Nanobody design against a Bacteroidota mRNA interferase

The target is an mRNA interferase from Bacteroidota: MVNKIRQYDIYWISLDPIIGSEMAKIRPCVVVSPNEMNQFLRTVVIIPITSTLKDYPWRINCTISGRNGSVATDQIKAIDTSRIGKKVGMLLTKEIELLKEVIQKMLID

The starting nanobody, numbered sequentially along its chain, is: QVQLVESGGGLVQAGGSLRLSCGASGTDDILFYMGWYRQASGKQRELVASILMGGATNYADSVKGRFTISRDNAKNTVYLQMNSLKPEDTAVYYCKAIDYIDLDRYDYWGQGTQVTVSS

Folding the sequences together gives this model.
Amino acid sequence: MVNKIRQYDIYWISLDPIIGSEMAKIRPCVVVSPNEMNQFLRTVVIIPITSTLKDYPWRINCTISGRNGSVATDQIKAIDTSRIGKKVGMLLTKEIELLKEVIQKMLID
Amino acid sequence: QVQLVESGGGLVQAGGSLRLSCGASGTDDILFYMGWYRQASGKQRELVASILMGGATNYADSVKGRFTISRDNAKNTVYLQMNSLKPEDTAVYYCKAIDYIDLDRYDYWGQGTQVTVSS
């Protein structure tokens, strides 16, 4: 089965080029670009998930493999699919609904 | 337990080429990150080149255009083709791999292989 990159799935992703011997920027990230885009383009839009749980109105709490995380919507970015690693999980329906509301408020309204 | 074994090191004259290989055993998973580091006598270990399971590469400026990293995901093996070798490339070359199982990170190092470039 060919691995497909799906909207609202969570993957390990290398976010930036390695500087020297540093590997500090590998993080779980949720894909937020639509599947129509994901099927045809070499890039996807992602939002990193951080373990730091702050009460920012622009961040959504989520659960990954039984651990708490925070979808850092303020750090949304595009990334080349060659930097995407293993799937870790997916957002729950309620987490997706909250994320859509935040994205609309932050980027549209 | 994941074990990394390097091969392909040796003595070569300046301008020559070597091909390093590093095979991973002890897992059926495709390793997320594989790469090569080197340590010259009296210096800190430095990144030479890395490659992700999806194909993205990174190179130290000092080796760009001369070295090429590649991997065979089916064999969990990473290669470093080293062309136009210089005496300053002389070092012990170490294979590194990183895997993620759920949210846990696992780092692995090989034992190193000596590369010596004579003038």

All structures and effects described here are predicted, and none rests on a binding measurement.

The first step, F32H+D99E in the nanobody, is predicted to diminish binding. Beforehand, F32 in CDR1 rests against target I26 and G85, and D99 in CDR3 forms a salt bridge with target K86. The variant cannot be placed reliably on the target. A polar histidine may suit that surface less well, or the longer acid may fit poorly, but the two effects cannot be separated. The starting design remains the running best.

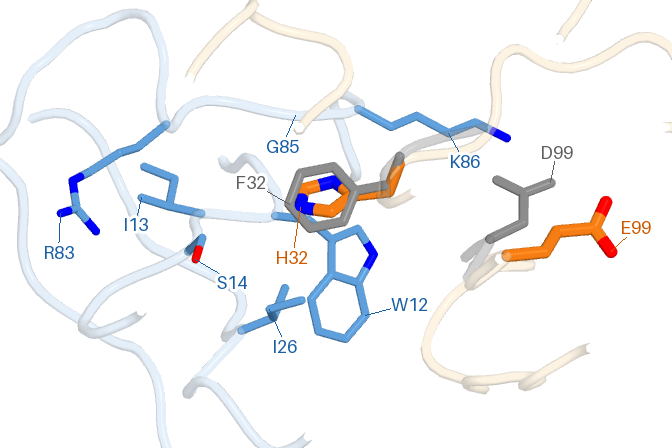
F32H+D99E near target I26, G85 and K86, with old side chains in gray, new ones in orange and target residues in blue. Dashes in these pictures mark polar contacts in a single prediction; the text follows the consensus of the predictions, so the two can differ.

D29S+D102G is predicted to boost binding and becomes the running best. In CDR1, S29 trades a salt bridge with target K86 for a hydrogen bond, and a backbone hydrogen bond to that lysine passes from binder Y100 to I30. In CDR3, G102 retains the backbone hydrogen bond to target W12, which needs no side chain. This step alone cannot say which mutation helps.

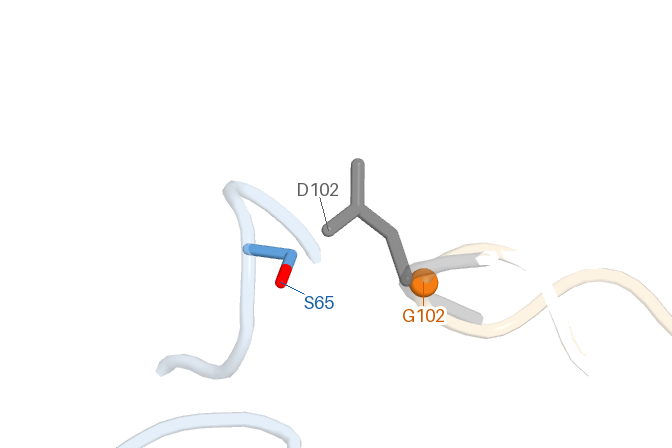
D102G beside target S65.

N58G+G102E comes out behind in the prediction and is dropped. N58 in CDR2 has no stable contact here, and glycine only grazes target I18. Binder E102 keeps the backbone bond to target W12. The contacts do not explain the loss, though returning an acid to position 102 may contribute.

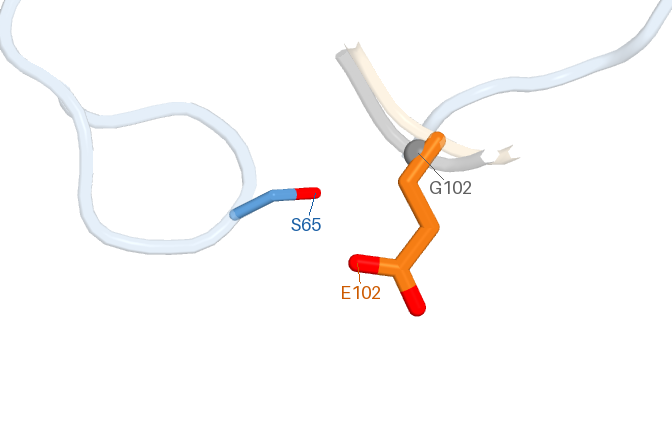
G102E beside target S65.

Y100F is predicted to bind better and is carried forward. Both rings at this CDR3 position lie against target W12 and I26. Since the only change is removal of a hydroxyl, the likely reading is that this hydrophobic patch prefers a wholly nonpolar ring.

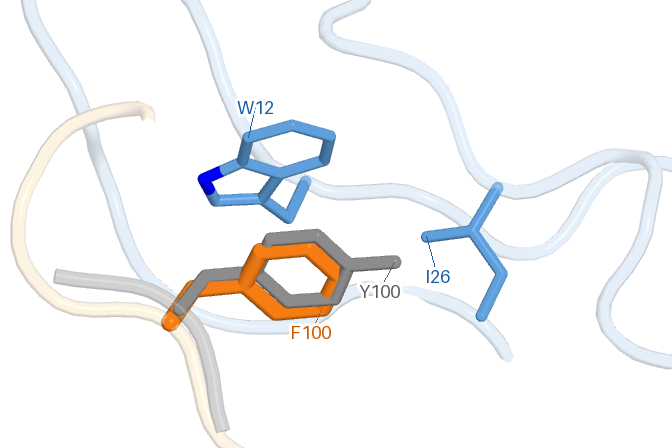
Y100F with target W12 and I26.

G54T+G55T is predicted to be highly damaging and is discarded. Both CDR2 glycines skim target S82, and G54 also skims target I84. T54 presses on target S82 and hydrogen bonds to its backbone, while T55 finds no lasting partner. The nanobody shifts: L52 moves from target R83 to S14, Y33 loses target M23, and M53 loses target G85. Two branched side chains may be more than this turn can hold in place.

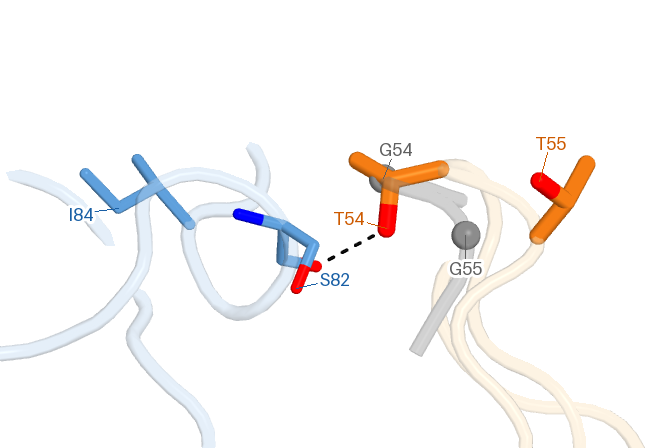
G54T+G55T with target S82 and I84.

Y33F is predicted to be tolerated, with no clear change, so the running best keeps its tyrosine. Either ring at this CDR1 position sits against target M23, which suggests that the hydroxyl adds little at this stage.

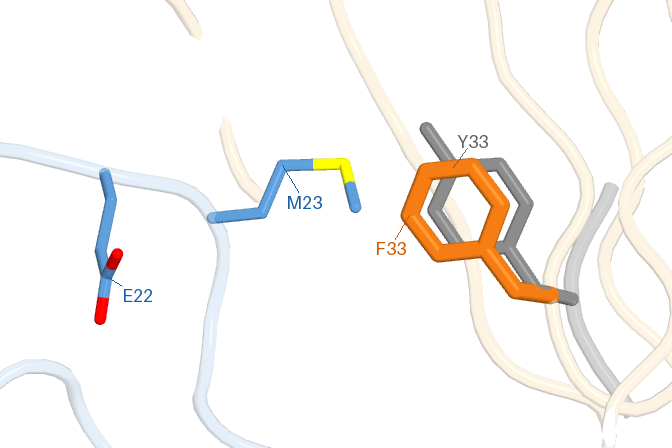
Y33F with target E22 and M23.

L52E+N58G underperforms badly in silico and is rejected. L52 in CDR2 lies against target R83. Glutamate forms a salt bridge with that arginine, hydrogen bonds to target S14 and contacts target I18. Binder position 58 merely exchanges a glancing contact with target I19 for one with I18. The added polar contacts may not repay the cost of stripping water from a charge, although glycine could also loosen the strand.

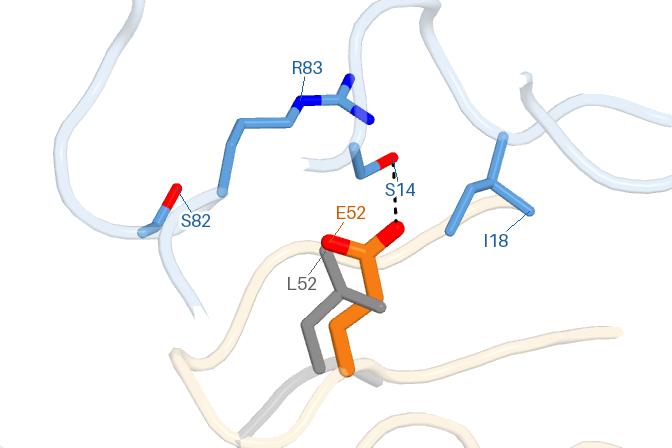
L52E among target S14, I18, S82 and R83.

F100Y+G102N is predicted to bind much worse and is not kept. In the running best, F100 covers target W12 and I26 and G102 bonds to target W12 through its backbone, whereas the variant has no dependable placement. Restoring tyrosine undoes an earlier gain, and the size of the drop suggests that asparagine adds a cost of its own.

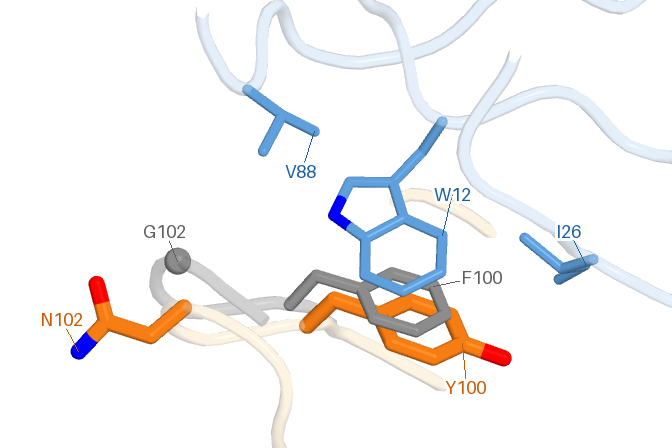
F100Y+G102N with target W12, I26 and V88.

G54A+T57I is predicted to be advantageous, and both CDR2 mutations join the running best. A54 settles against target S82, which glycine only brushed, and binder A56 gains contact with target R83. Neither threonine nor isoleucine at binder position 57 engages the target consistently. A methyl group may fill a small gap, but isoleucine could also help by supporting the strand, so credit stays with the pair.

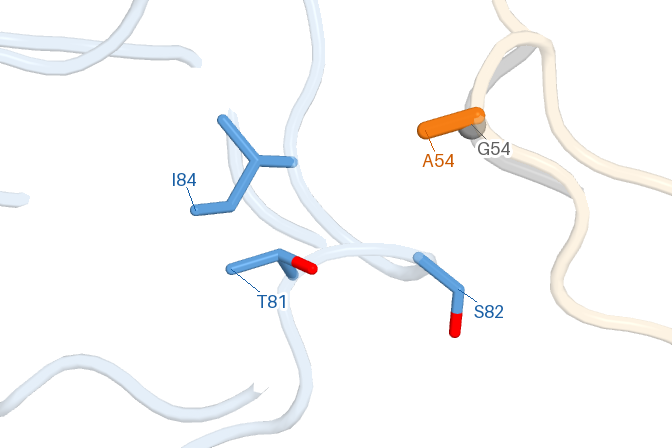
G54A with target T81, S82 and I84.

F100Y+G102D comes out far behind in the prediction and is set aside. Y100 still meets target W12 and I26, and D102 keeps its backbone bond. Binder L103 gains contact with target W12, while Y33 stops resting on target E22 and A56 loses target R83. The mutated sites show no obvious defect, but the result agrees with the earlier gains from the opposite mutations.

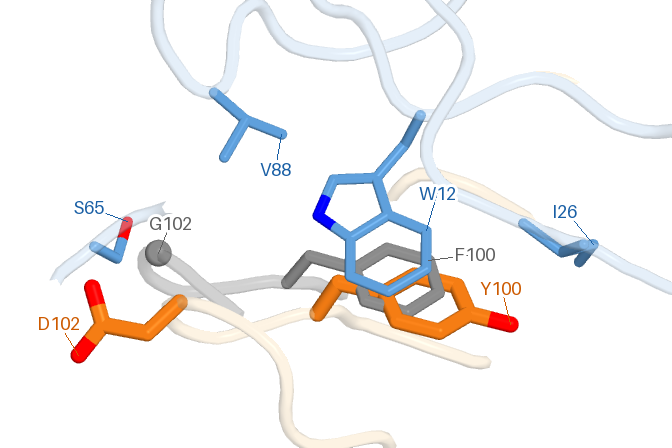
F100Y+G102D with target W12, I26, S65 and V88.

N58D+D99L comes out about level in the prediction, leaving the running best unchanged. D58 rests on target P17, where asparagine made only light contact with that region. L99 gives up the salt bridge to target K86, binder I30 loses its backbone bond to that lysine, and Y33 loses its packing with target E22. Either the bridge is dispensable or D58 compensates for it.

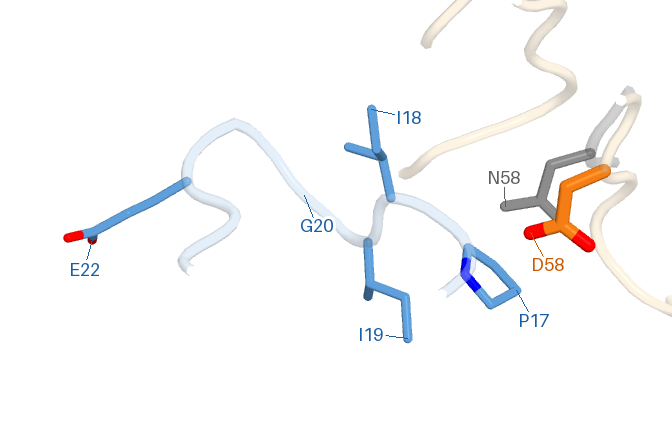
N58D near target P17, I18, I19 and E22.

G55S is predicted to diminish binding, so glycine stays. Both residues only graze target S82, and the contacts offer no explanation. Glycine can adopt backbone angles that are costly for other residues, and this CDR2 turn may need that freedom, which would also fit the result with threonine.

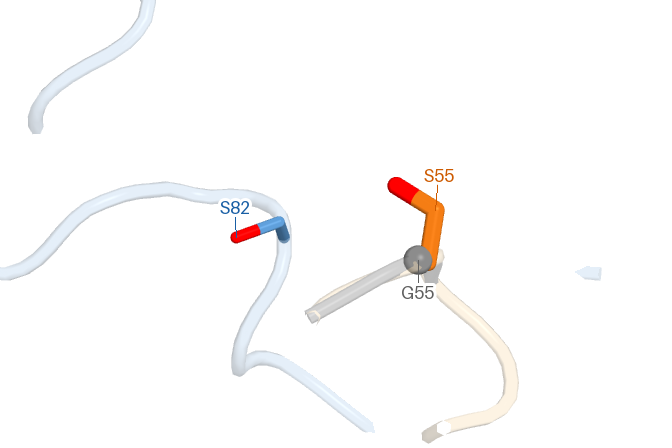
G55S beside target S82.

I98V+D99W is predicted to bind far worse and is dropped. In CDR3, V98 sits against target M23, where isoleucine only skimmed target M23 and I26. W99 loses the salt bridge to target K86 without finding another partner, and binder I30 loses its bond to that lysine. Because the D99L variant loses both with no net penalty, the bulk of tryptophan or the shortening of position 98 may matter here.

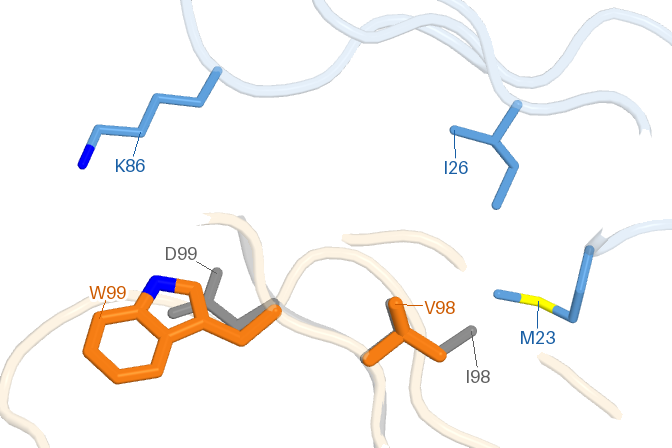
I98V+D99W with target M23, I26 and K86.

Y33H+G55Y underperforms by a wide margin in silico and is discarded. In the running best, Y33 now lies against target E22 and hydrogen bonds to it, while histidine contacts target M23 instead. Y55 makes only slight contact with target S82, and binder I30 loses its bond to target K86. Replacing G55 is already suspect, so histidine's share of the loss is uncertain.

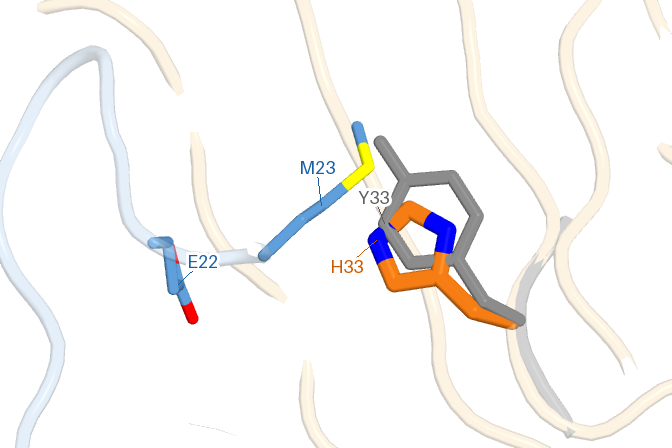
Y33H with target E22 and M23.

L103V+D104L is predicted to be damaging and is not adopted. L103 in CDR3 spans target I64, R67 and V88, and the shorter valine no longer reaches the last of these. L104 replaces a salt bridge to target R67 with a faint contact, and binder Y33 loses its packing with target E22. Reduced hydrophobic reach and the missing charge pair are both plausible causes.

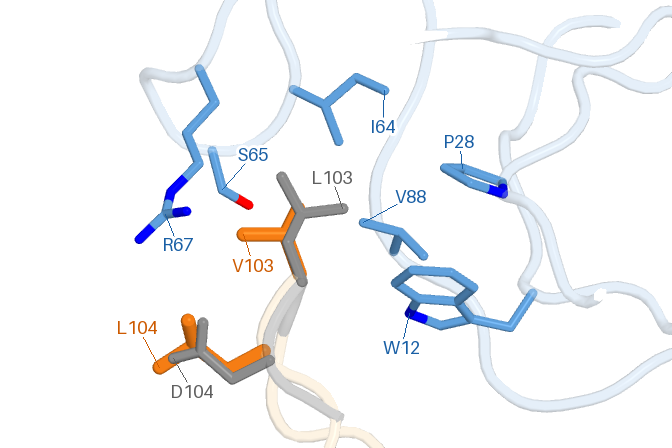
L103V+D104L with target I64, R67 and V88.

S29D+M53T is predicted to be tolerated but brings no gain, so the running best stands. D29 restores its salt bridge with target K86, and the backbone bond to that lysine returns from binder I30 to position 100. T53 loses methionine's contacts with target G85 and K86, and binder Y33 no longer rests on target E22. The changes may offset each other, or each may matter little.

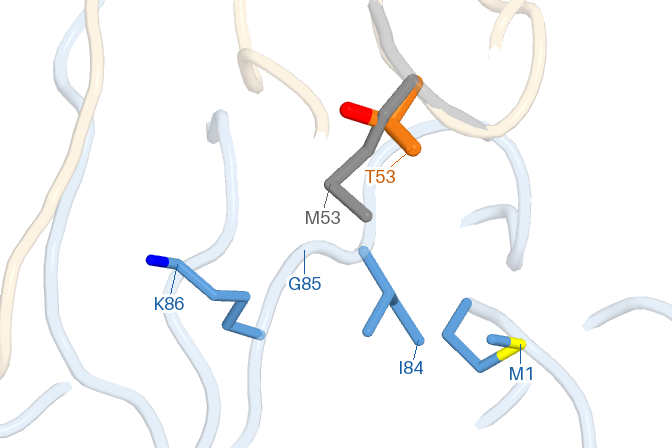
M53T near target I84, G85 and K86.

G102D alone is predicted to diminish binding sharply and is rejected. Glycine bonds through its backbone to target W12, while the variant cannot be positioned with confidence. Aspartate makes that same bond in earlier designs, so its cost may lie in backbone strain or an unwelcome side chain. This isolates a preference for glycine and suggests that D102G contributes to the gain from D29S+D102G.

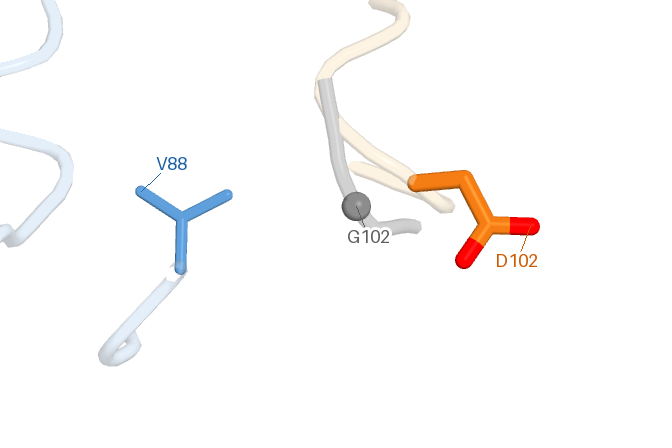
G102D laid onto the earlier design's pose, near target V88.

L52D+F100I comes out far behind in the prediction and is not kept. It replaces the leucine lying on target R83 and the ring covering target W12 and I26, and no trustworthy placement results. An acid at binder position 52 again accompanies a large loss, but removing the aromatic ring could equally be responsible.

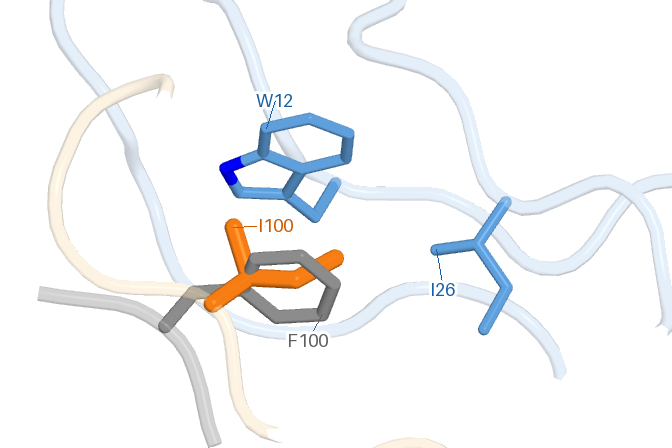
F100I with target W12 and I26.

The best design overall carries D29S+G54A+T57I+Y100F+D102G and is predicted to bind far better than the start, with moderate confidence in its modelled interface. Its sequence is: QVQLVESGGGLVQAGGSLRLSCGASGTDSILFYMGWYRQASGKQRELVASILMAGAINYADSVKGRFTISRDNAKNTVYLQMNSLKPEDTAVYYCKAIDFIGLDRYDYWGQGTQVTVSS

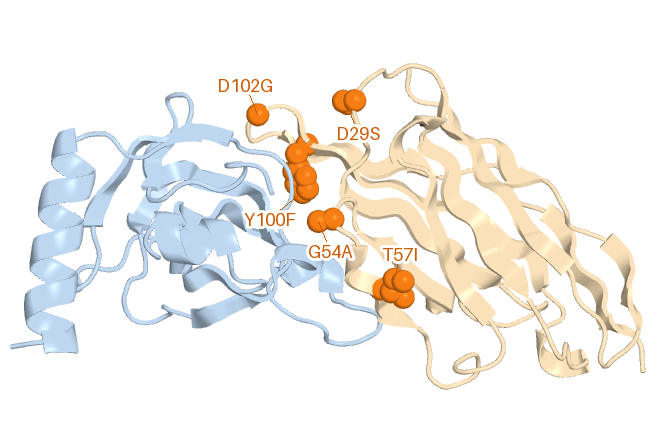
The whole final complex, with the target in pale blue, the binder in pale orange and side chains that differ from the start as orange spheres.

The predictions favor a binder whose CDR3 places phenylalanine at position 100 against target W12 and I26, with glycine at 102 bonding through its backbone to target W12. Single mutations support both choices. Binder L103 and D104 appear best kept together, supplying a long nonpolar side chain for target I64 and V88 and an acid for target R67.

In CDR2, the predictions favor small residues beside target S82: glycine at 55 and, tested only alongside I57, alanine at 54, with leucine at 52 against target R83. In CDR1, the favored design keeps aromatic F32 on target I26 and G85, and Y33 on target E22. Binder S29, I30, M53 and D99 surround target K86, where some exchanges are tolerated.

The clearest things to avoid in the binder are side chains at 55 and 102 and a ring hydroxyl at 100. Paired mutations also argue, less firmly, against acids at 52, histidine at 32 or 33, threonine at 54 and tryptophan at 99. Overall, the predictions favor close nonpolar fit and glycine-containing turns, and extra polar contacts alone do not ensure an improvement.